Scientist: The target is an antibiotic biosynthesis monooxygenase from a Dehalococcoidia bacterium. The site spans a helical surface and the neighboring strands and loops, and the binder is a nanobody.

Target sequence: MIVLIANLKVTEGKGNDVIEAFKEVVPKIRQDPGTVAYNILQAADDPDKITVYEKYENLEALQYHGQTEHFREFGRSTRDLFAGRAEITRYEEVV

Starting nanobody: EVQLQESGGGLVQAGGSLRLSCAASGRTFLISAMGWFRQAPGKEREFVAEILWVGGKTYYADSVKGRFTISRDNAKNTVYLQMNSLKPEDTAVYYCAAGYAAYGEYNYWGQGTQVTVSS

Here is the predicted structure of the unmutated complex.
Amino acid sequence: MIVLIANLKVTEGKGNDVIEAFKEVVPKIRQDPGTVAYNILQAADDPDKITVYEKYENLEALQYHGQTEHFREFGRSTRDLFAGRAEITRYEEVV
Amino acid sequence: EVQLQESGGGLVQAGGSLRLSCAASGRTFLISAMGWFRQAPGKEREFVAEILWVGGKTYYADSVKGRFTISRDNAKNTVYLQMNSLKPEDTAVYYCAAGYAAYGEYNYWGQGTQVTVSS
């Protein structure tokens, strides 16, 4: 089990646009082989503060997710919604 | 973060061959694709080739199809660019790139390696 927490660097004022883009792609992401969970969190008091919770069976499933056509199309269509690289931390699920 | 180190550049006669290497280290779990870009003096950086990490599917710019081959060594987290039938217009700084596509596409870049093709 591989868990990622991704804190996104959203362009100021674009948080709701990011959420709308995720609503279109997340159903496809959840169908990717070995993807166990993919949840988008928006801070209650800051629409531009967005975090993604991701869980995969193994490293291959994580790498496959990143190369899918629907995820790459998401990346291209949302390029201007982000101000930089996400801050990503890898966890092992211990309980 | 991901660190990328290119090697294999140099001076070569037109029609010759070179093989570039790019070794990835650090947080390599962030890599879903790796590729090569190039930038000639006074021009914008342009896509050359890309390989997907799972399954190894490859993509090429039209200007290099049939002459360049991208490949990888999973055990070493390394990609290669075999460049055959080189032309003076292939002269550029070649950059290795790696990415986790959705959060910044090709976010990780090497320092570049010079390729010079003499006529």

Colleague: The structures are modeled, so every effect on binding is a prediction rather than a measurement. Numbering runs sequentially along each chain, without an antibody scheme. Each variant changes the template, meaning the best nanobody so far, in its binding loops, CDR1 to CDR3.

Scientist: Does the Phe29Asn + Ile31Asn + Glu105Gln + Asn107Trp variant show enhanced affinity over the starting template?

Colleague: No, predicted affinity is greatly diminished. In the template's CDR1, Phe29 rests against target Leu4 and Arg90, and the Ile31 backbone hydrogen-bonds to target Gln63. In CDR3, Glu105 pairs with target Arg79, and the Asn107 backbone bonds to target Arg85. The variant cannot be placed reliably, so I can only infer that losing a ring and a charge hurts.

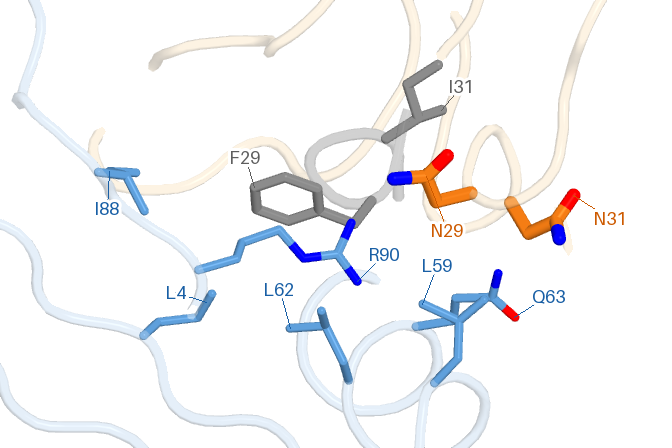
Phe29Asn + Ile31Asn near target Leu4, Gln63 and Arg90, with old side chains gray, new ones orange and target residues blue. Here and below, any dashes link polar atoms that lie close in one sampled model; only those that persist from model to model count as bonds in the text.

Scientist: Is Ile31Leu + Ser32Asn an improvement or a regression?

Colleague: A large regression in predicted binding. Ile31 bonds to target Gln63 through its backbone, while little Ser32 sits against target Gly66 and Gln67. No dependable arrangement emerges for the variant. Perhaps CDR1 lies too close to the helix to accept these new shapes.

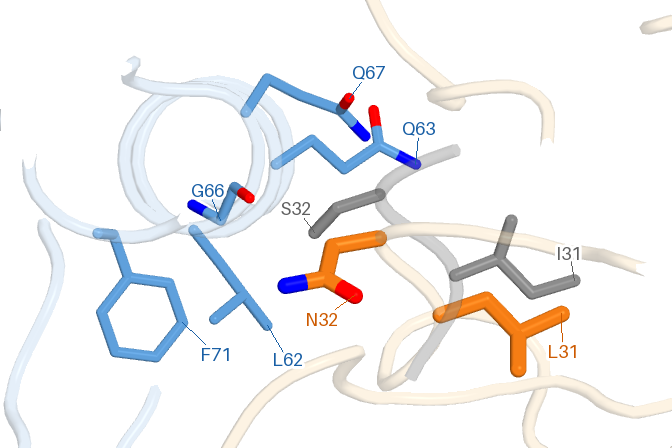
Ile31Leu + Ser32Asn beside target Gln63, Gly66 and Gln67.

Scientist: True or false: Leu30Arg + Val54Thr + Tyr103Trp + Asn107Tyr makes a weaker binder.

Colleague: True, it is predicted to be much weaker. In the template, Leu30 meets target Ile88, Val54 in CDR2 nestles among target Glu60, Gln63, Tyr64 and Gln67, and Tyr103 in CDR3 covers target Leu8 and Ala86. Making the first two polar may spoil their packing, but the variant's position is too uncertain to single out any change.

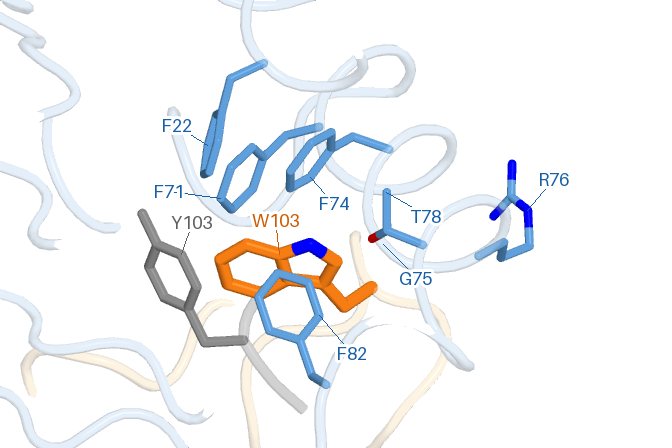
Tyr103Trp, laid onto the earlier design's pose, near target Phe71, Phe74 and Phe82.

Scientist: If we make Leu52Phe + Tyr108Leu, do we lose affinity?

Colleague: Yes, predicted affinity falls sharply. Leu52 in CDR2 leans on target Gln67, and Tyr108 in CDR3 on target Arg85. With no trustworthy placement for the variant, I can only suggest that phenylalanine crowds the first spot, or that leucine lacks the flat face that suits arginine.

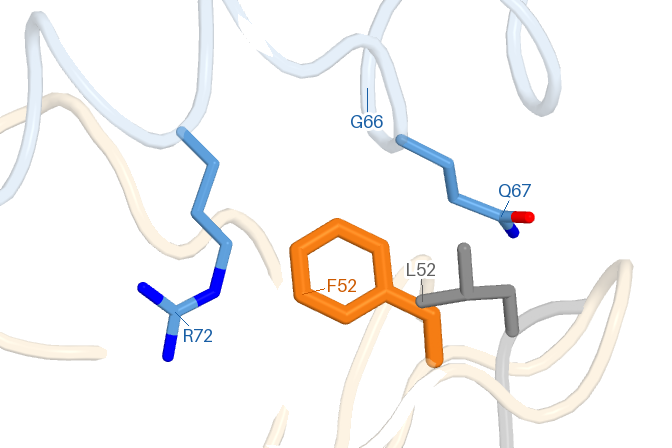
Leu52Phe beside target Gly66, Gln67 and Arg72.

Scientist: What does Leu52Ile + Tyr100Gln do to the strength of the complex?

Colleague: It weakens the modeled complex greatly, leaving no clear binding orientation. Tyr100 in CDR3 hydrogen-bonds to target Glu54 and His65 and lies against target Leu62, Gly66 and Ile88. Glutamine may fit that space poorly, or isoleucine's branching may disturb the contact with target Gln67.

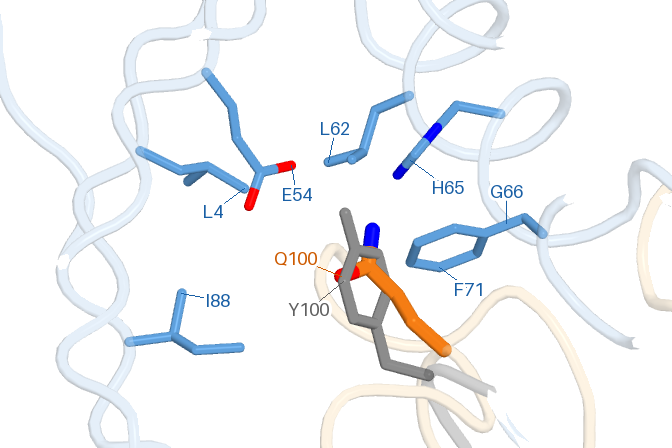
Tyr100Gln among target Glu54, Leu62, His65 and Ile88.

Scientist: Does Tyr100Phe + Asn107Glu show enhanced affinity over the template?

Colleague: No, computed affinity is diminished. Phe100 still touches target Leu62 and Gly66, but without the hydroxyl it loses the bonds to target Glu54 and His65. Glu107 retains the backbone bond to target Arg85. A bulky ring with no polar tip may be the problem, though the changes aren't separated.

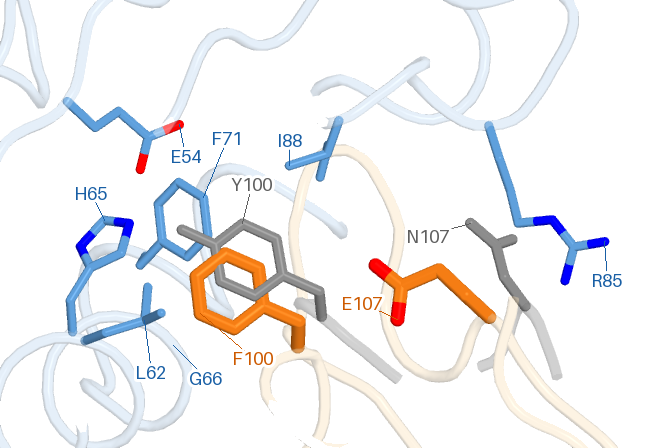
Tyr100Phe + Asn107Glu with target Glu54, His65 and Arg85.

Scientist: In terms of binding, is Thr28Ile + Glu50Asn + Ala102Ser + Tyr108Phe an improvement or a regression?

Colleague: A predicted regression. Asn50 in CDR2 gives up the salt bridge to target Arg72, and Ser102 only grazes target Phe71, where alanine sits snugly. Binder Tyr100 also loses its hydrogen bonds. Position 28 stays marginal and Phe108 still meets target Arg85, so the lost polar pairings are plausible causes.

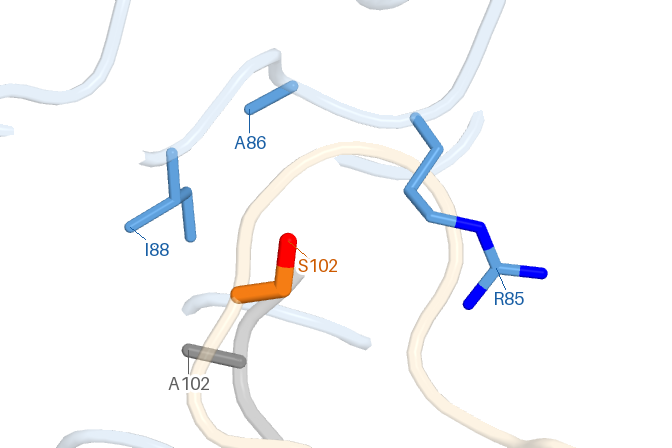
Ala102Ser near target Arg85, Ala86 and Ile88, with the old binder laid onto the new pose.

Scientist: True or false: Ala101Gly + Tyr103Phe weakens binding.

Colleague: False, it is predicted to bind more strongly, and it becomes the template. Position 101 trades contact with target Arg72 for a backbone-to-backbone hydrogen bond with target Gly66. Phe103 lies against target Ala86 and Ile88 instead of Leu8 and Ala86. Binder Glu105 gains a salt bridge to target Arg72, while Tyr100 swaps its hydrogen bonds for one to the target's Leu62 backbone. Glycine's flexibility may help CDR3 settle against the helix, though either change could contribute.

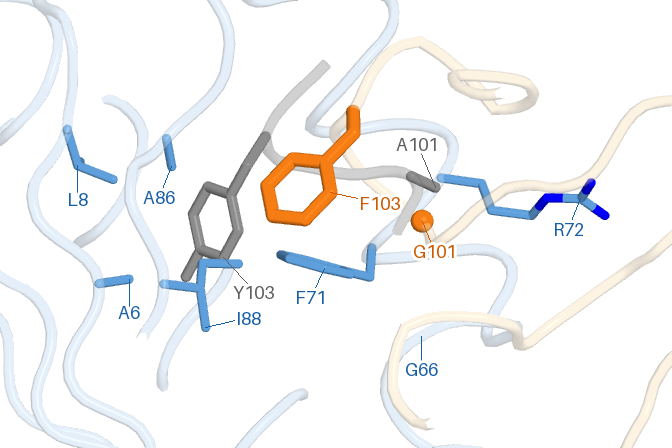
Ala101Gly + Tyr103Phe with target Gly66, Arg72, Ala86 and Ile88.

Scientist: If we make Ala33Phe + Phe103Trp, do we lose affinity?

Colleague: No, we gain predicted affinity, and both changes carry forward. Ala33 in CDR1 hardly reaches target Arg72, whereas Phe33 presses against both it and target Gln67. Trp103 keeps target Ala86 and exchanges Ile88 for Phe82. Binder Ser32 also switches its hydrogen bond from the backbone of target Gly66 to that of Gln63. The larger side chains probably fill spare room. Trp103 also appears in an earlier, much poorer variant, so its company seems to matter.

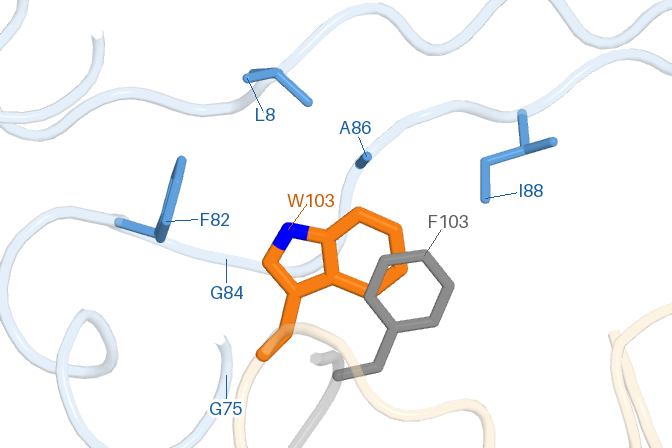
Phe103Trp among target Leu8, Phe82, Ala86 and Ile88.

Scientist: What does Thr28Asn + Ile31Val + Val54Leu + Gly101Pro do to the complex?

Colleague: It is expected to weaken it. Proline, which has no backbone NH, meets target Leu62 and Gln63 but loses glycine's bond to target Gly66. Val31 and Leu54 keep their backbone bonds, and Asn28 stays peripheral. The nanobody shifts, breaking its Glu1 salt bridge to target Arg85, its Arg27 bond to target Ile88 and its Phe29 contact with target Leu4. A stiffened CDR3 may be responsible.

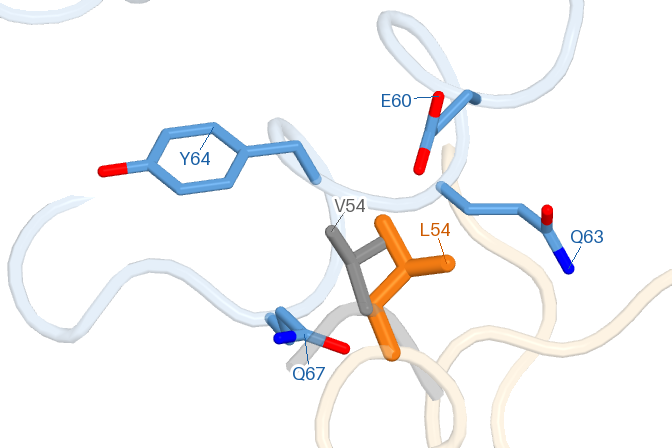
Val54Leu beside target Glu60, Gln63, Tyr64 and Gln67.

Scientist: Does Tyr100Ser + Ala102Gly + Glu105Asp + Asn107Gln show enhanced affinity?

Colleague: Yes, predicted affinity is enhanced, making this the new template. Gly102 replaces alanine's packing against target Phe71 with a bond between their backbones. Asp105 forms a salt bridge to target Arg72, whereas Glu105 by now has no stable partner. Ser100 surrenders most of tyrosine's contacts, and Gln107 loses the backbone bond to target Arg85. Together, these suggest that a slimmer, more flexible CDR3 can repay the loss of a large side chain.

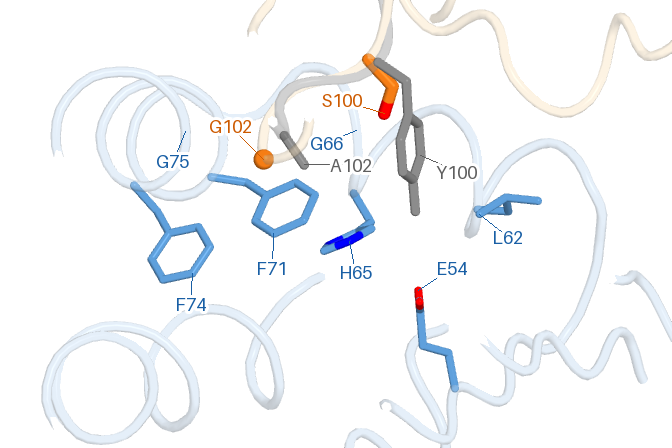
Tyr100Ser + Ala102Gly near target His65, Gly66 and Phe71.

Scientist: Is Ser32Val + Gly101Ala an improvement or a regression over that template?

Colleague: A regression in modeled binding. Valine has no hydroxyl to continue serine's bond to the target's Gln63 backbone, and binder Ile31 loses its bond to that residue too. Ala101 touches target Leu62 but gives up the bond to target Gly66. Nonpolar contact seems a poor exchange for these hydrogen bonds.

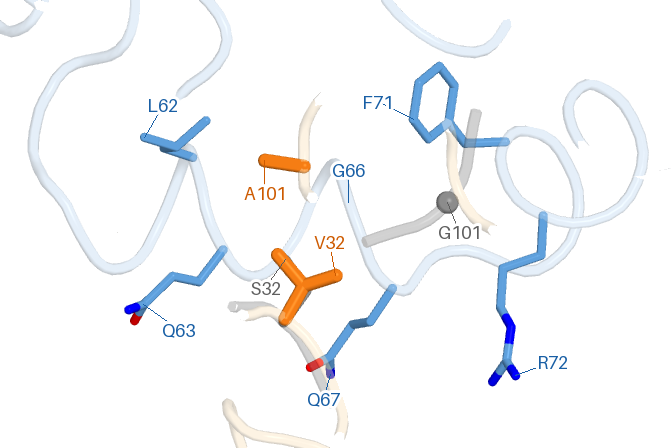
Ser32Val + Gly101Ala with target Leu62, Gln63 and Gly66.

Scientist: True or false: Ser32Thr + Val54Lys makes a weaker binder.

Colleague: True, it is computed to be far weaker. Thr32 bonds to the backbone of target Gly66 instead of Gln63. Lys54 still lies along target Glu60 and Tyr64 but loses valine's packing with Gln63 and Gln67. New hydrogen bonds appear in CDR3, yet apparently cannot offset the lost links from binder Ile31, Gly101 and Asp105 to target Gln63, Gly66 and Arg72, respectively.

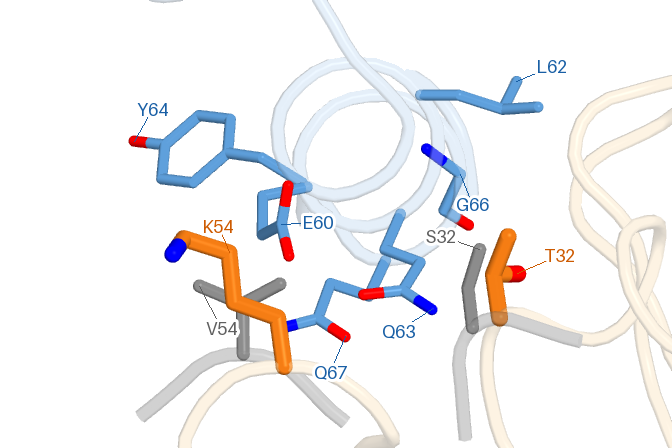
Ser32Thr + Val54Lys along target Glu60, Gln63, Tyr64 and Gly66.

Scientist: If we make Ile31Phe + Ser32Arg, do we lose affinity?

Colleague: Yes, expected affinity falls steeply. Phe31 loses the backbone bond to target Gln63 and only brushes it. Arg32 bonds to the backbone of target Leu62 instead of Gln63, and binder Gly101 loses its bond to target Gly66. Extra bulk here in CDR1 may disturb the seating of CDR3 as well.

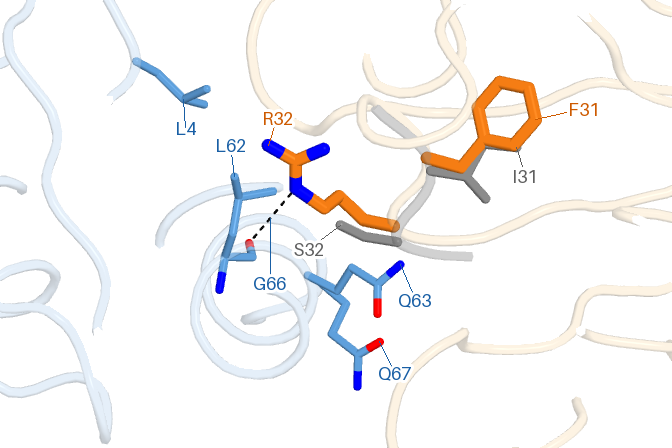
Ile31Phe + Ser32Arg beside target Leu62, Gln63 and Gly66.

Scientist: What does Ser32Gln + Gly102Met do to the strength of the complex?

Colleague: It weakens it, by prediction. Gln32 keeps serine's packing but lacks its bond to target Gln63. Met102 lies against target Leu8 and Phe71 at the cost of glycine's backbone bond, and binder Asp105 moves from target Arg72 to Arg79. Again, added packing seems not to replace hydrogen bonds to the target's backbone.

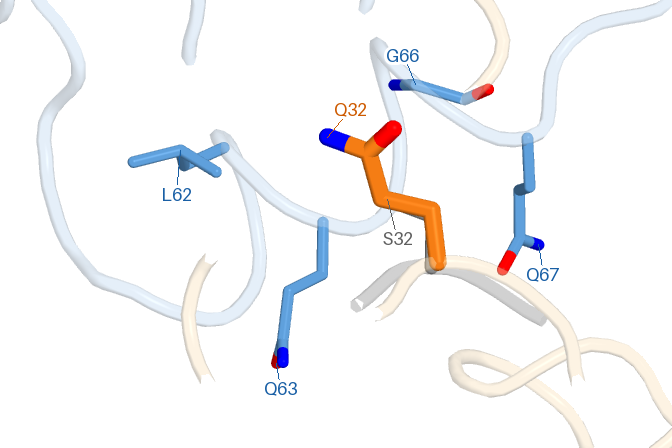
Ser32Gln near target Gln63, Gly66 and Gln67.

Scientist: Does Phe33Ala + Gly101Ala show enhanced affinity over the template?

Colleague: No, modeled affinity is diminished. Ala33 loses the ring's contacts with target Gln67 and Arg72. Ala101 touches target Leu62 and bonds to His65 instead of Gly66. Binder Ser32 shifts its bond to target Gly66, and Asp105 loses its salt bridge. Both changes restore starting residues, which supports Phe33 and Gly101 as a pair without separating them.

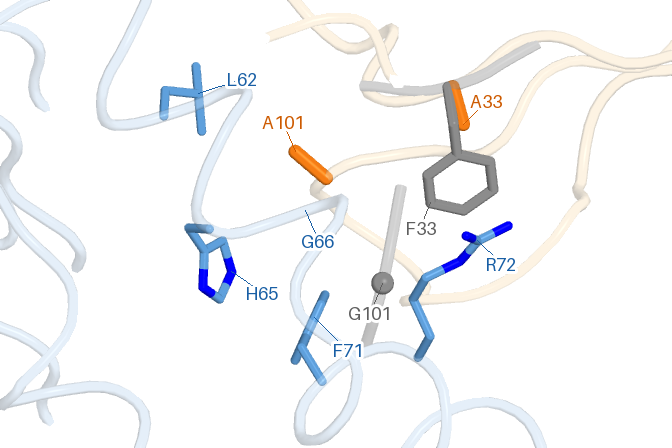
Phe33Ala + Gly101Ala near target His65, Gly66 and Arg72, with the old binder laid onto the new pose.

Scientist: Is Phe33Pro + Asp105Glu an improvement or a regression?

Colleague: A large predicted regression. Pro33 only skims target Gly66 and Gln67, and Glu105 rests by target Gly75 and Arg76 without aspartate's salt bridge. Target Arg72 thus loses both the ring and the charge. Binder Ser32 also loses its hold on target Gln63 and Gln67, perhaps because the adjacent proline distorts CDR1.

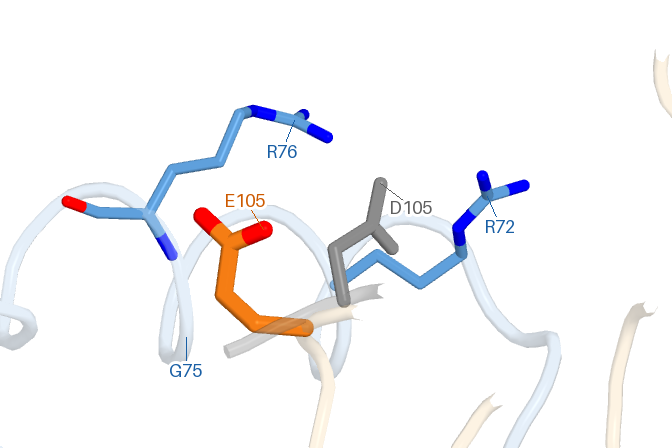
Asp105Glu with target Arg72, Gly75 and Arg76.

Scientist: True or false: Gly101Tyr + Gly104Trp weakens binding.

Colleague: True, predicted binding is weaker. Tyr101 reaches target Ala6, Glu54, Phe71 and Ile88 but forfeits the backbone bond to target Gly66. Trp104 leans on target Arg79, which glycine scarcely reaches. That bond and CDR3's flexibility may be worth more than the added surface.

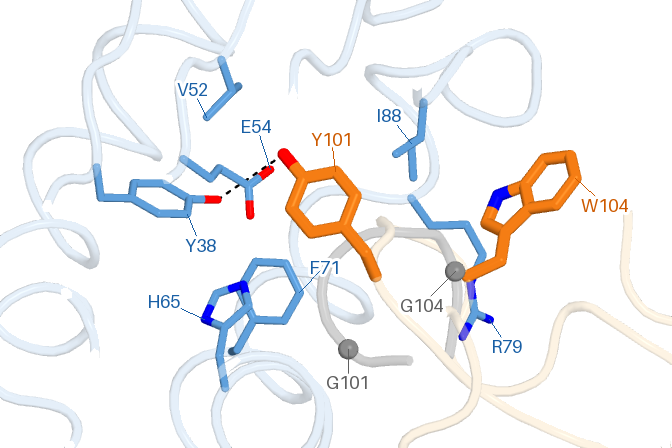
Gly101Tyr + Gly104Trp near target Glu54, Phe71 and Arg79, with the old binder laid onto the new pose.

Scientist: If we make Leu52Asn + Trp53Leu, do we lose affinity?

Colleague: No, predicted affinity is about the same, and the template stays as it is. Asn52 meets target Gln67 as leucine does. Leu53 loses tryptophan's contact with target Gln63 but keeps the backbone bond to target Gln67, suggesting that this part of CDR2 depends more on its backbone than on the large ring.

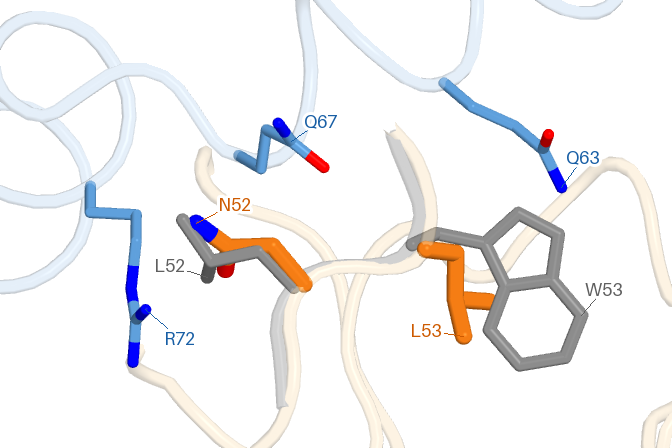
Leu52Asn + Trp53Leu beside target Gln63, Gln67 and Arg72.

Scientist: Which design comes out best overall?

Colleague: The current template, which is predicted to bind far better than the start and has a confidently modeled interface. It carries Ala33Phe + Tyr100Ser + Ala101Gly + Ala102Gly + Tyr103Trp + Glu105Asp + Asn107Gln.

Final sequence: EVQLQESGGGLVQAGGSLRLSCAASGRTFLISFMGWFRQAPGKEREFVAEILWVGGKTYYADSVKGRFTISRDNAKNTVYLQMNSLKPEDTAVYYCAAGSGGWGDYQYWGQGTQVTVSS

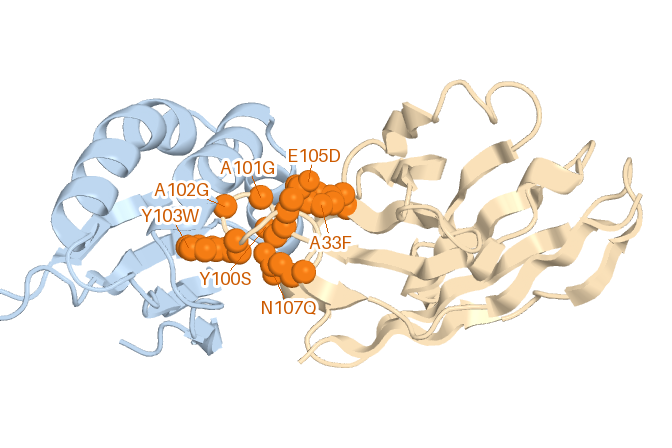
The whole final complex, with the target pale blue, the binder pale orange and side chains that differ from the start as orange spheres.

Scientist: So what does this target want from a binder?

Colleague: The predictions favor small residues that hydrogen-bond to the target's helical backbone: binder Ser32, Gly101 and Gly102 to target Gln63, Gly66 and Phe71, respectively. Beside them they favor aromatics, with binder Phe33 against target Gln67 and Arg72, and binder Trp103, in the final model, against target Leu8 and Phe71. The binder's acidic Glu50 and Asp105 both pair with target Arg72.

Around that center, the nanobody keeps nonpolar Phe29 and Leu30 against the target's strands, compact Val54 against the helix, Tyr108 against target Arg85, and backbone bonds from Ile31 and CDR2 to target Gln63 and Gln67. Binder positions 52 and 53 tolerate at least asparagine and leucine together.

Because the changes come in groups, advice on any single position is an inference. Still, the predictions argue against replacing Ser32, even with threonine, against enlarging Gly101 or Gly102, against proline at 33 or 101, and against stripping target Arg72 of its partners. They favor added bulk where it leaves the close approach to the target's backbone intact.